Engineer: Which surface of the target does this binder cover? The target is a nucleotidyltransferase from the Patescibacteria group, possibly just one domain, and the binder is a 66-residue minibinder.

Target: MLTDGQTNTIHTYASQKPISLVYLFGSQATGDVGPSSDYDFAVLFDRLLSSGERFDLKLDFVNFLSGIVKTDKIDVVDLNVAPVSFAFETTTKGVCLFGNRQVQDDFEFLTFQRFQDQRFYLKRYASEIVARIAATGFD

Starting design: SAEEHYEVMLSIARIAARRLREGASDADIAEEGFAIYRNSGVMPDDEAEGIDYWNQFFEHLMEELN

Here is the predicted structure of the unmutated complex.
């Protein structure tokens, strides 16, 4: 769990960078913490940043966070390229620490749509494979 | 290619169906199927993406087979 002071410091840092959203997820967001629990953050960067710029900013953010949470057990995930199931879990089980409310709402809605589209596609794909097995023999 | 990916997943599904008839656990079937997928050459180079795709496919596959 983050203190109010830590959350405010993160908010101030993110407000000065080309960062659109910051989430805390995993054990620190749910409260299922132990002595060696990681701090898991997910960041949606400004859409105009290149992959190289996002990588550099991600490293800068990790370094900044290590000074705040006093541990090197920190993971920062780039939401711009994260798998859809990961993004969906982050937005549904995580806590948004920074971002414009409309940007957050739009991102979470889009993430839900992408997640549902992928589930429908894979359900159909699996169904077609099983139908093929039924038509050609299980053995 | 998409065709190669399909043939790999079809092969895995046939094995899963047989293992299910033999009474293997879902966990054992998942482990066996993922090993084939990972070593097949058709899994995405990004391992996290490949694992995410596998977990979702396997969920739906077992739902269809039961």
């Amino acid at each position: 769990m983050l203190t109010d002071g830590q959350t405010n410091t993160i908010h101030t840092y993110a407000s000065q960078k080309p960062i659109s959203l910051v989430y805390l997820f995993g054990s620190q967001a749910t409260g299922d913490v132990g002595p060696s629990s990681d701090y898991d953050f997910a960041v949606l960067f400004d859409r105009l940043l290149s992959s190289g710029e996002r990588f550099d900013l991600k490293l800068d953010f990790v370094n900044f966070l290590s000074g705040i949470v006093k541990t090197d057990k920190i993971d920062v995930v780039d939401l711009n390229v994260a798998p859809v199931s990961f993004a969906f879990e982050t937005t549904t089980k995580g806590v948004c620490l920074f971002g414009n409310r409309q940007v957050q709402d739009d991102f979470e809605f889009l993430t839900f749509q992408r997640f549902q589209d992928q589930r429908f596609y894979l359900k159909r794909y699996a169904s077609e494979i099983v139908a093929r097995i039924a038509a050609t023999g299980f053995d | 290619s998409a065709e190669e990916h399909y043939e790999v997943m079809l092969s895995i599904a046939r094995i899963a169906a047989r293992r299910l008839r033999e009474g293997a656990s879902d966990a054992d079937i998942a482990e066996e199927g993922f090993a084939i997928y990972r070593n097949s050459g058709v899994m995405p180079d990004d391992e996290a993406e490949g694992i995410d795709y596998w977990n979702q496919f396997f969920e739906h596959l077992m739902e269809e087979l039961n």

Analyst: It covers the target helix running from F115 to T136, the loop after it, and a neighboring patch around P83 and S85. Binder helix 1 lies against Y125, I129, R132 and I133, while helix 3 stretches from the S85 patch past L122 to V130. In what follows, residues numbered above 66 are the target's, and the rest are the binder's. All structures and outcomes here are computed predictions, with no laboratory measurement behind them.

Engineer: What happens with A13V+Q56G?

Analyst: Predicted affinity is lower than for the starting design. V13 fills in against I129 and I133, which alanine only grazes. But G56 gives up glutamine's hydrogen bonds to S85 and Q118 and most of its packing. That loss, or glycine's tendency to loosen a helix, may outweigh the added contact.

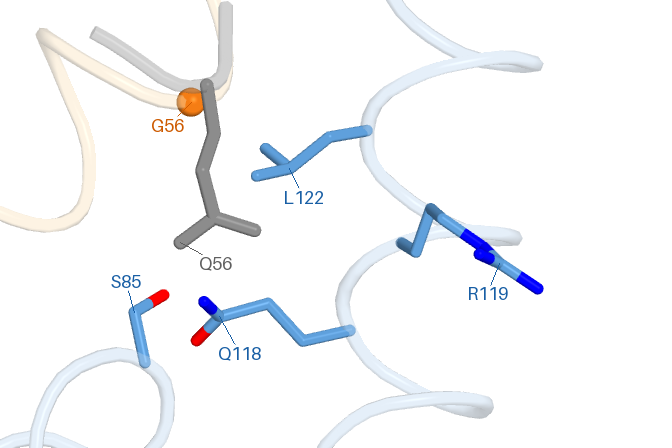
Q56G near target S85, Q118, R119 and L122, with the old side chain in gray, the new in orange and target residues in blue. The close-ups each come from a single predicted structure, whose polar contacts are dashed; the description keeps to bonds found in a majority of the models.

Engineer: Still from the starting design, what about D52Q+F57Y?

Analyst: This candidate is predicted to diminish binding. Q52 rests against P83, S85 and F86 but lacks aspartate's hydrogen bond to S85. Y57 meets the same Y125, A126 and I129 as phenylalanine, so it may bring a hydroxyl into a greasy spot for no return.

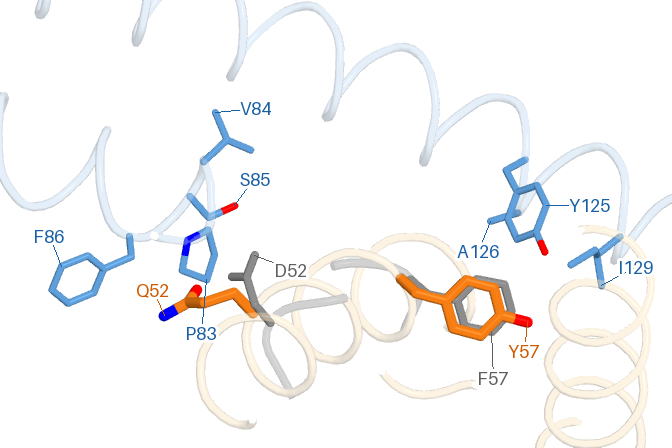
D52Q and F57Y with target P83, S85, F86, Y125, A126 and I129.

Engineer: How does Y6F+H60F fare?

Analyst: Predicted affinity increases, making this the best design so far, and both edits carry forward. In helix 1, F6 keeps tyrosine's contacts with Y125 and I129, extends to E128 and R132, and makes a backbone hydrogen bond to Y125. In helix 3, F60 adds R119 to histidine's L122 and K123. Arginine and lysine have long hydrocarbon stems, which plausibly suit a nonpolar ring.

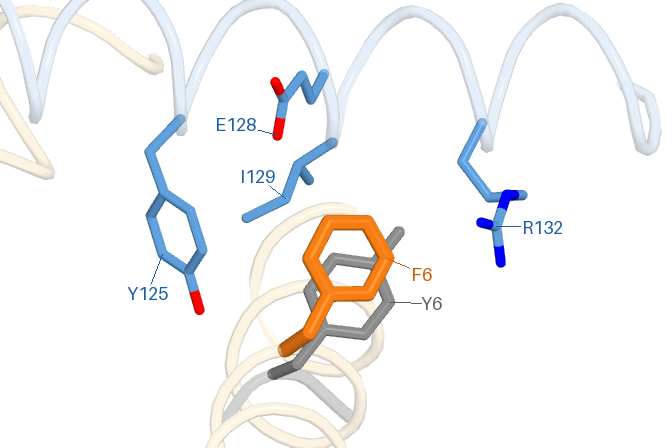
Y6F beside target Y125, E128, I129 and R132.

Engineer: Building on that, what does H5Q+F60W do?

Analyst: It is predicted to destabilize the complex severely. H5 hydrogen-bonds to Y125 and lies against it, whereas Q5 hardly reaches it. W60 has the same partners as phenylalanine, R119, L122 and K123. Losing the hold on Y125 could matter, as could the bulkier ring.

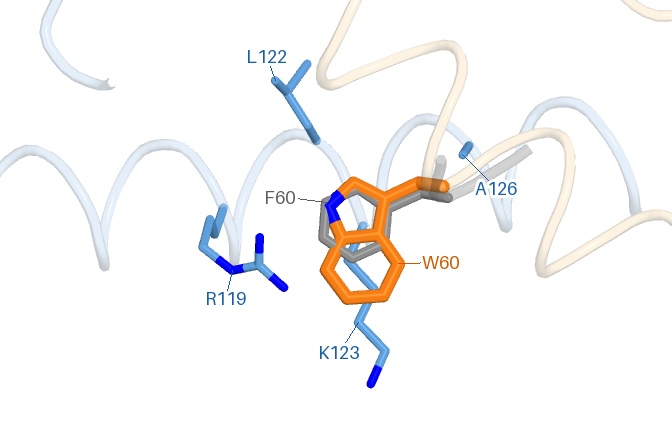
F60W among target R119, L122, K123 and A126.

Engineer: And D52E+F60L?

Analyst: Predicted affinity decreases. E52 hydrogen-bonds to S85 and to the backbone of S85 and F86, but leaves P83. L60 retains L122 and K123 while losing R119. The extra hydrogen bonds apparently don't make up for the packing given up.

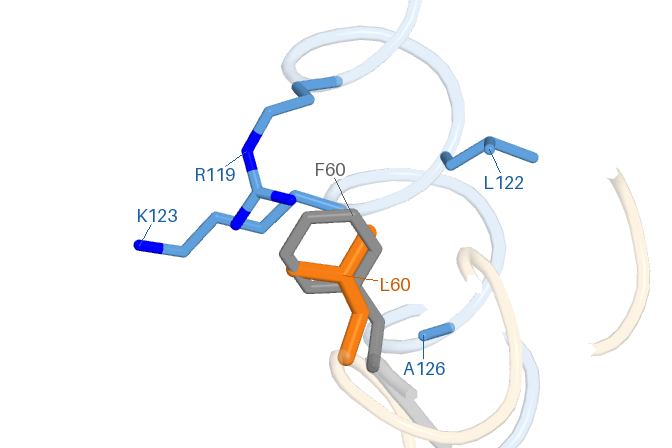
F60L with target R119, L122 and K123.

Engineer: Suppose the candidate is A48D+D52E?

Analyst: That is expected to hurt. Position 48 only skims P83 with either side chain. E52 keeps the P83 contact and the S85 hydrogen bond, and adds a bond to the S85 backbone. The contacts don't explain the decline.

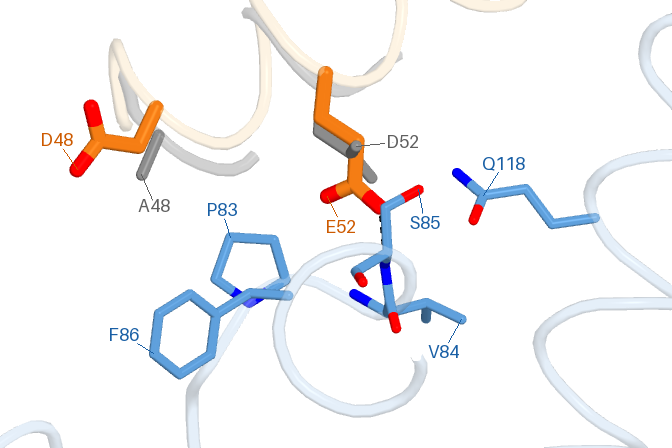
A48D and D52E near target P83, S85 and F86.

Engineer: What comes of E59W+F60D?

Analyst: The pair is predicted to diminish binding. E59's salt bridge with R119 disappears, and tryptophan scarcely meets that residue. D60 takes over the salt bridge, and Q56 gains a hydrogen bond to R119, but position 60 no longer covers L122. A charge pair seems a poor substitute for that nonpolar contact.

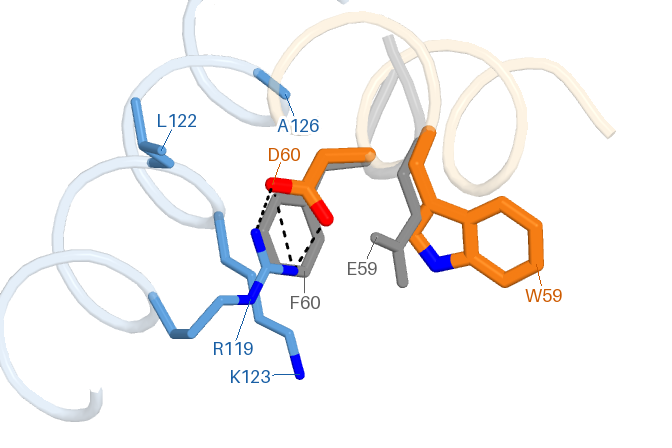
E59W and F60D beside target R119, L122 and K123.

Engineer: Where does F6Y+E59V land?

Analyst: Predicted affinity is essentially unchanged, so the best design so far stays. Y6 falls back to Y125 and I129 without the backbone hydrogen bond, and V59 loses the R119 salt bridge with nothing lasting in its place. Unless the edits offset each other, neither feature matters much. This hints that the earlier gain owes more to F60, though no candidate isolates it.

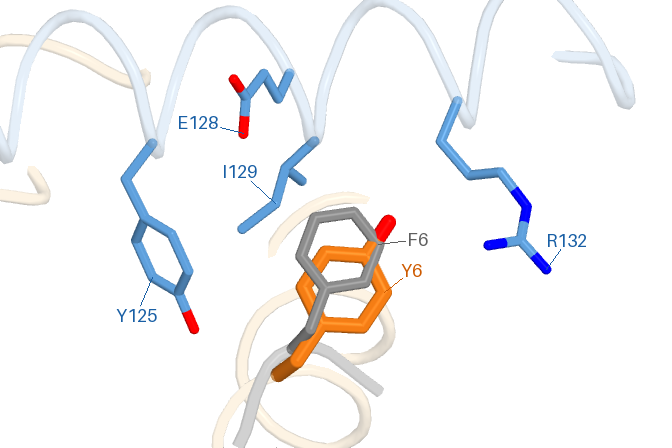
F6Y with target Y125, E128, I129 and R132.

Engineer: What about F6Y+D52Q?

Analyst: Here predicted affinity is lower. Y6 again has the narrower footprint, and Q52 simply leans on S85, without the hydrogen bond or the P83 contact. H5 also stops packing against Y125, and E64 against A126. Since F6Y is tolerated alongside E59V, suspicion falls on D52Q.

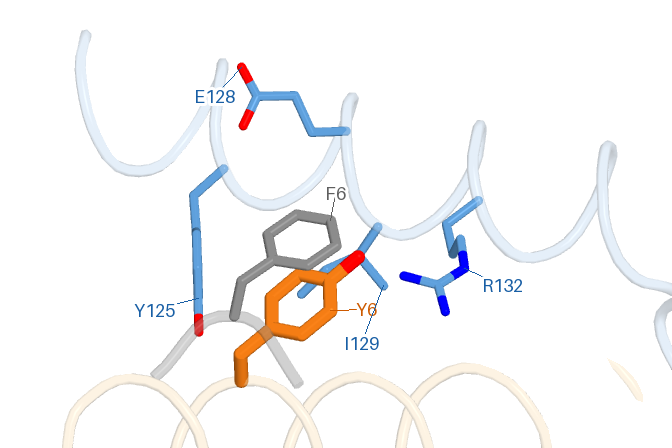
F6Y next to target Y125, E128, I129 and R132.

Engineer: How does M9V+R21W compare?

Analyst: It is predicted to destabilize the complex. V9 adds I129 to methionine's contact with Y125, while W21 loses arginine's faint touch on F138. Elsewhere, L10 gains I129 and Q56 loses its hydrogen bond to Q118. That bond may contribute, as may valine's poor fit to helices, but the cause is unclear.

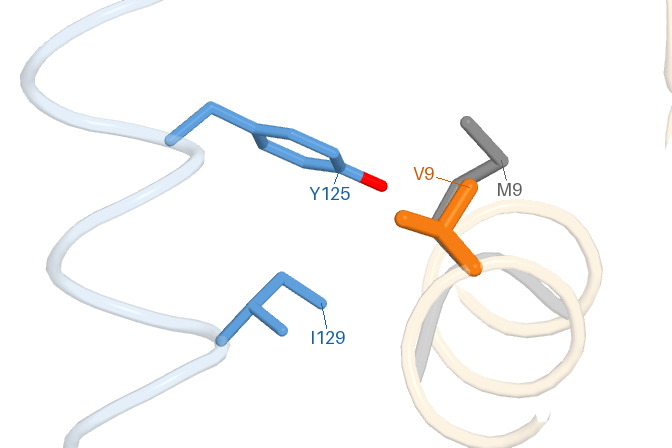
M9V against target Y125 and I129.

Engineer: What is the outcome for E31A+Q56M?

Analyst: These edits are predicted to boost binding, and both join the best design so far. Position 31, in helix 2, has no persistent target contact before or after. M56 trades glutamine's hydrogen bonds to S85 and Q118 for packing across F115, Q118, R119 and L122. D52 also settles against S85 and bonds to its backbone. A long, flexible, nonpolar side chain plausibly suits this patch, although an indirect effect of E31A can't be excluded.

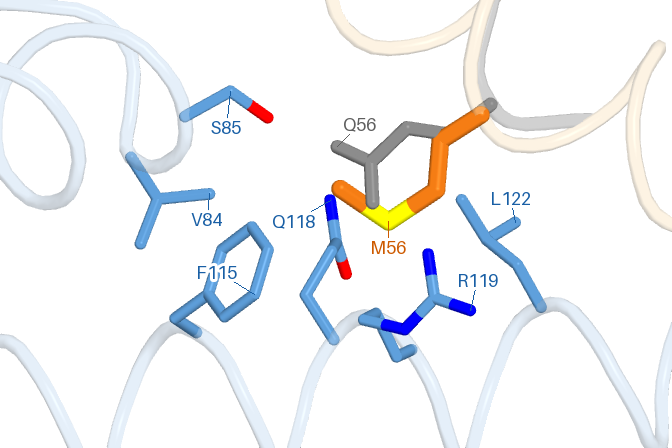
Q56M among target S85, F115, Q118, R119 and L122.

Engineer: From this new design, what does L10E+F60H do?

Analyst: Predicted affinity decreases. E10 keeps leucine's contacts with R132 and I133, reaches I129 and forms a salt bridge with R132. H60 stays on L122 and K123 but exchanges packing on R119 for a hydrogen bond to its backbone. Both edits put polar groups beside nonpolar surface, where shedding water may cost more than the new bonds repay.

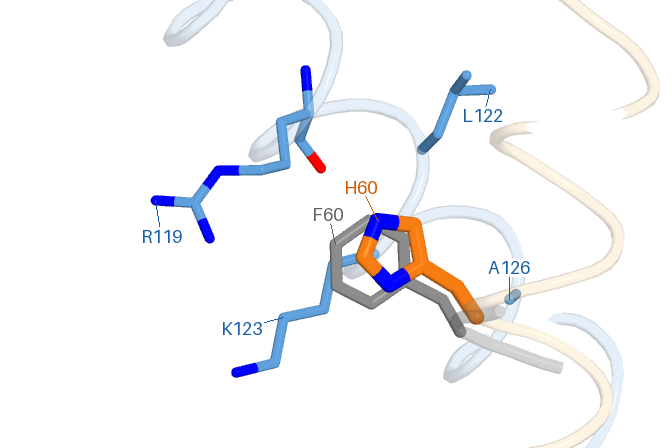
F60H near target R119, L122 and K123.

Engineer: And F6E+A13L?

Analyst: This is expected to hurt. L13 reaches I129, V130 and I133, well beyond alanine's light touch. E6 makes a salt bridge with R132 and keeps I129, but abandons Y125 and E128. H5 and M9 lose Y125 too, so the likely problem is helix 1 letting go of that ring.

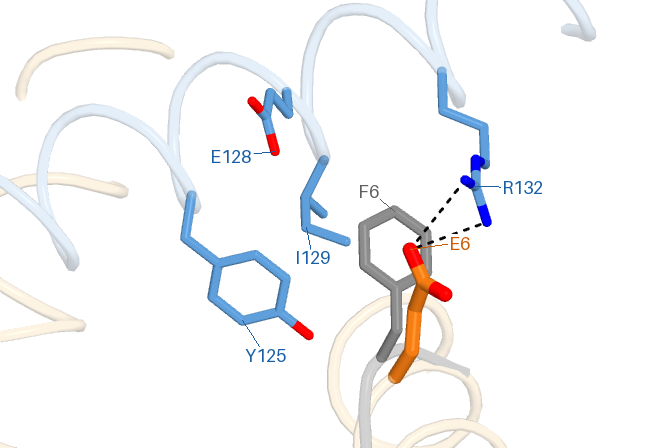
F6E with target Y125, E128, I129 and R132.

Engineer: What about R21Y+L65R?

Analyst: Predicted affinity is far lower. R21 only brushes D139, and Y21 finds no regular partner. Near the end of helix 3, L65 sits on V130, a contact that arginine loses. That suggests a valuable hydrophobic anchor, although the change at 21 may share the blame.

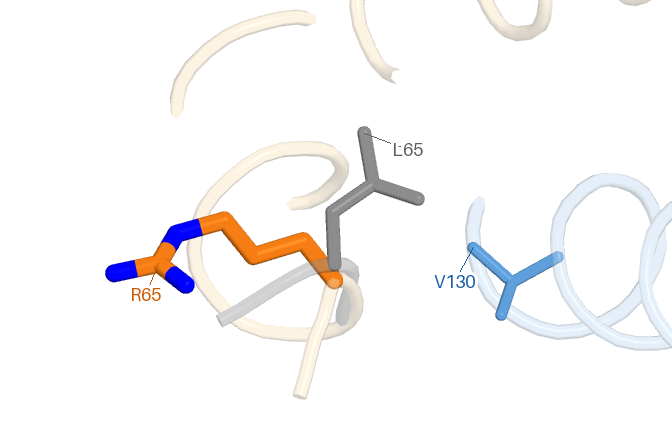
L65R beside target V130.

Engineer: How does M9L+L61E turn out?

Analyst: It is predicted to diminish binding sharply. L9 keeps Y125 and adds I129, though H5 no longer packs against Y125. L61 lightly touches A126 and V130, and E61 only A126. Such small shifts hardly explain so large a drop. Glutamate may put a charge in a sheltered spot or disturb the binder's own packing.

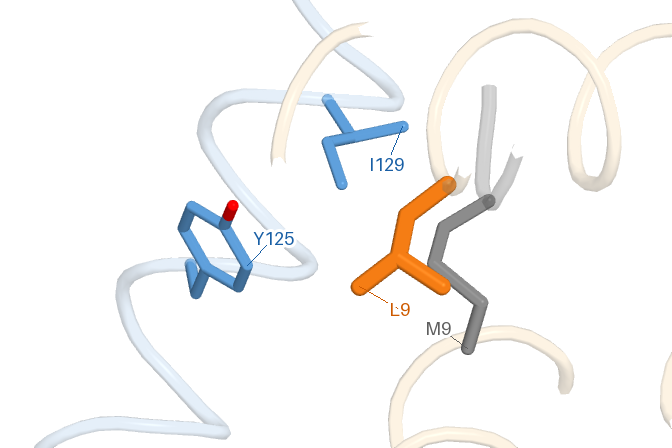
M9L next to target Y125 and I129.

Engineer: What happens with E49K+F60W?

Analyst: Predicted affinity decreases. K49 lies against P83, which glutamate just grazes. W60 keeps phenylalanine's partners and adds a hydrogen bond to the R119 backbone, while D52 gains one to Q118 and E64 one to S127. The contacts offer no explanation, but both candidates with W60 fall behind, so its size may be unwelcome.

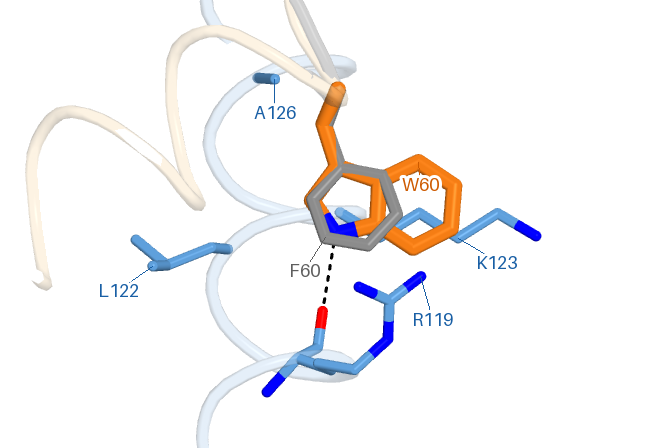
F60W with target R119, L122, K123 and A126.

Engineer: And M56L+E64N?

Analyst: The candidate is predicted to destabilize the complex. L56 retains Q118 and L122 but misses F115 and R119, and D52 loses its bond to the S85 backbone. N64 keeps S127 and V130 but drops A126. Both replacements are shorter, so reach may matter as well as chemistry.

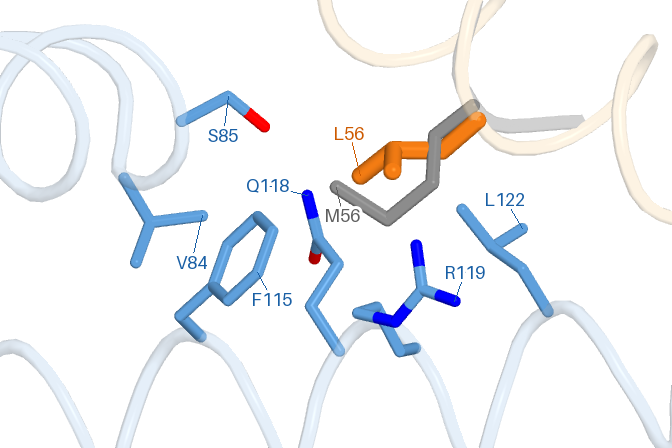
M56L near target F115, Q118, R119 and L122.

Engineer: Which design is best overall?

Analyst: The one carrying Y6F+E31A+Q56M+H60F. Its predicted affinity is far higher than the starting design's, and its interface is modelled with confidence.

Final design: SAEEHFEVMLSIARIAARRLREGASDADIAAEGFAIYRNSGVMPDDEAEGIDYWNMFFEFLMEELN

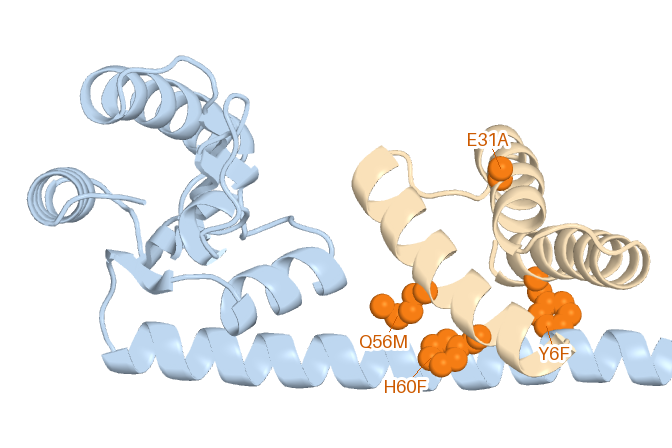
The whole final complex, with the target in pale blue, the binder in pale orange and side chains that differ from the start as orange spheres.

Engineer: So what does this target want from a binder?

Analyst: The predictions favor broad nonpolar coverage of the target helix, though paired edits make each position's role an inference. In binder helix 3, that means a long, flexible methionine at 56 spanning F115 to L122, and phenylalanine at 60 across R119, L122 and K123. Y53 and F57 cover L122, Y125 and I129, while E64 and L65 close over V130. A short aspartate at 52 is favored for hydrogen bonding to S85.

In helix 1, they favor surrounding Y125 with H5, M9 and an aromatic ring at 6, either phenylalanine or tyrosine. L10 and R14 rest on I133, with R14 also bonding to T136.

The predictions argue against charges at 6, 10, 60, 61 and 65, shorter side chains at 56, longer ones at 52, and tryptophan at 60. Added salt bridges and hydrogen bonds repeatedly fail to raise predicted affinity when they come at the expense of nonpolar packing.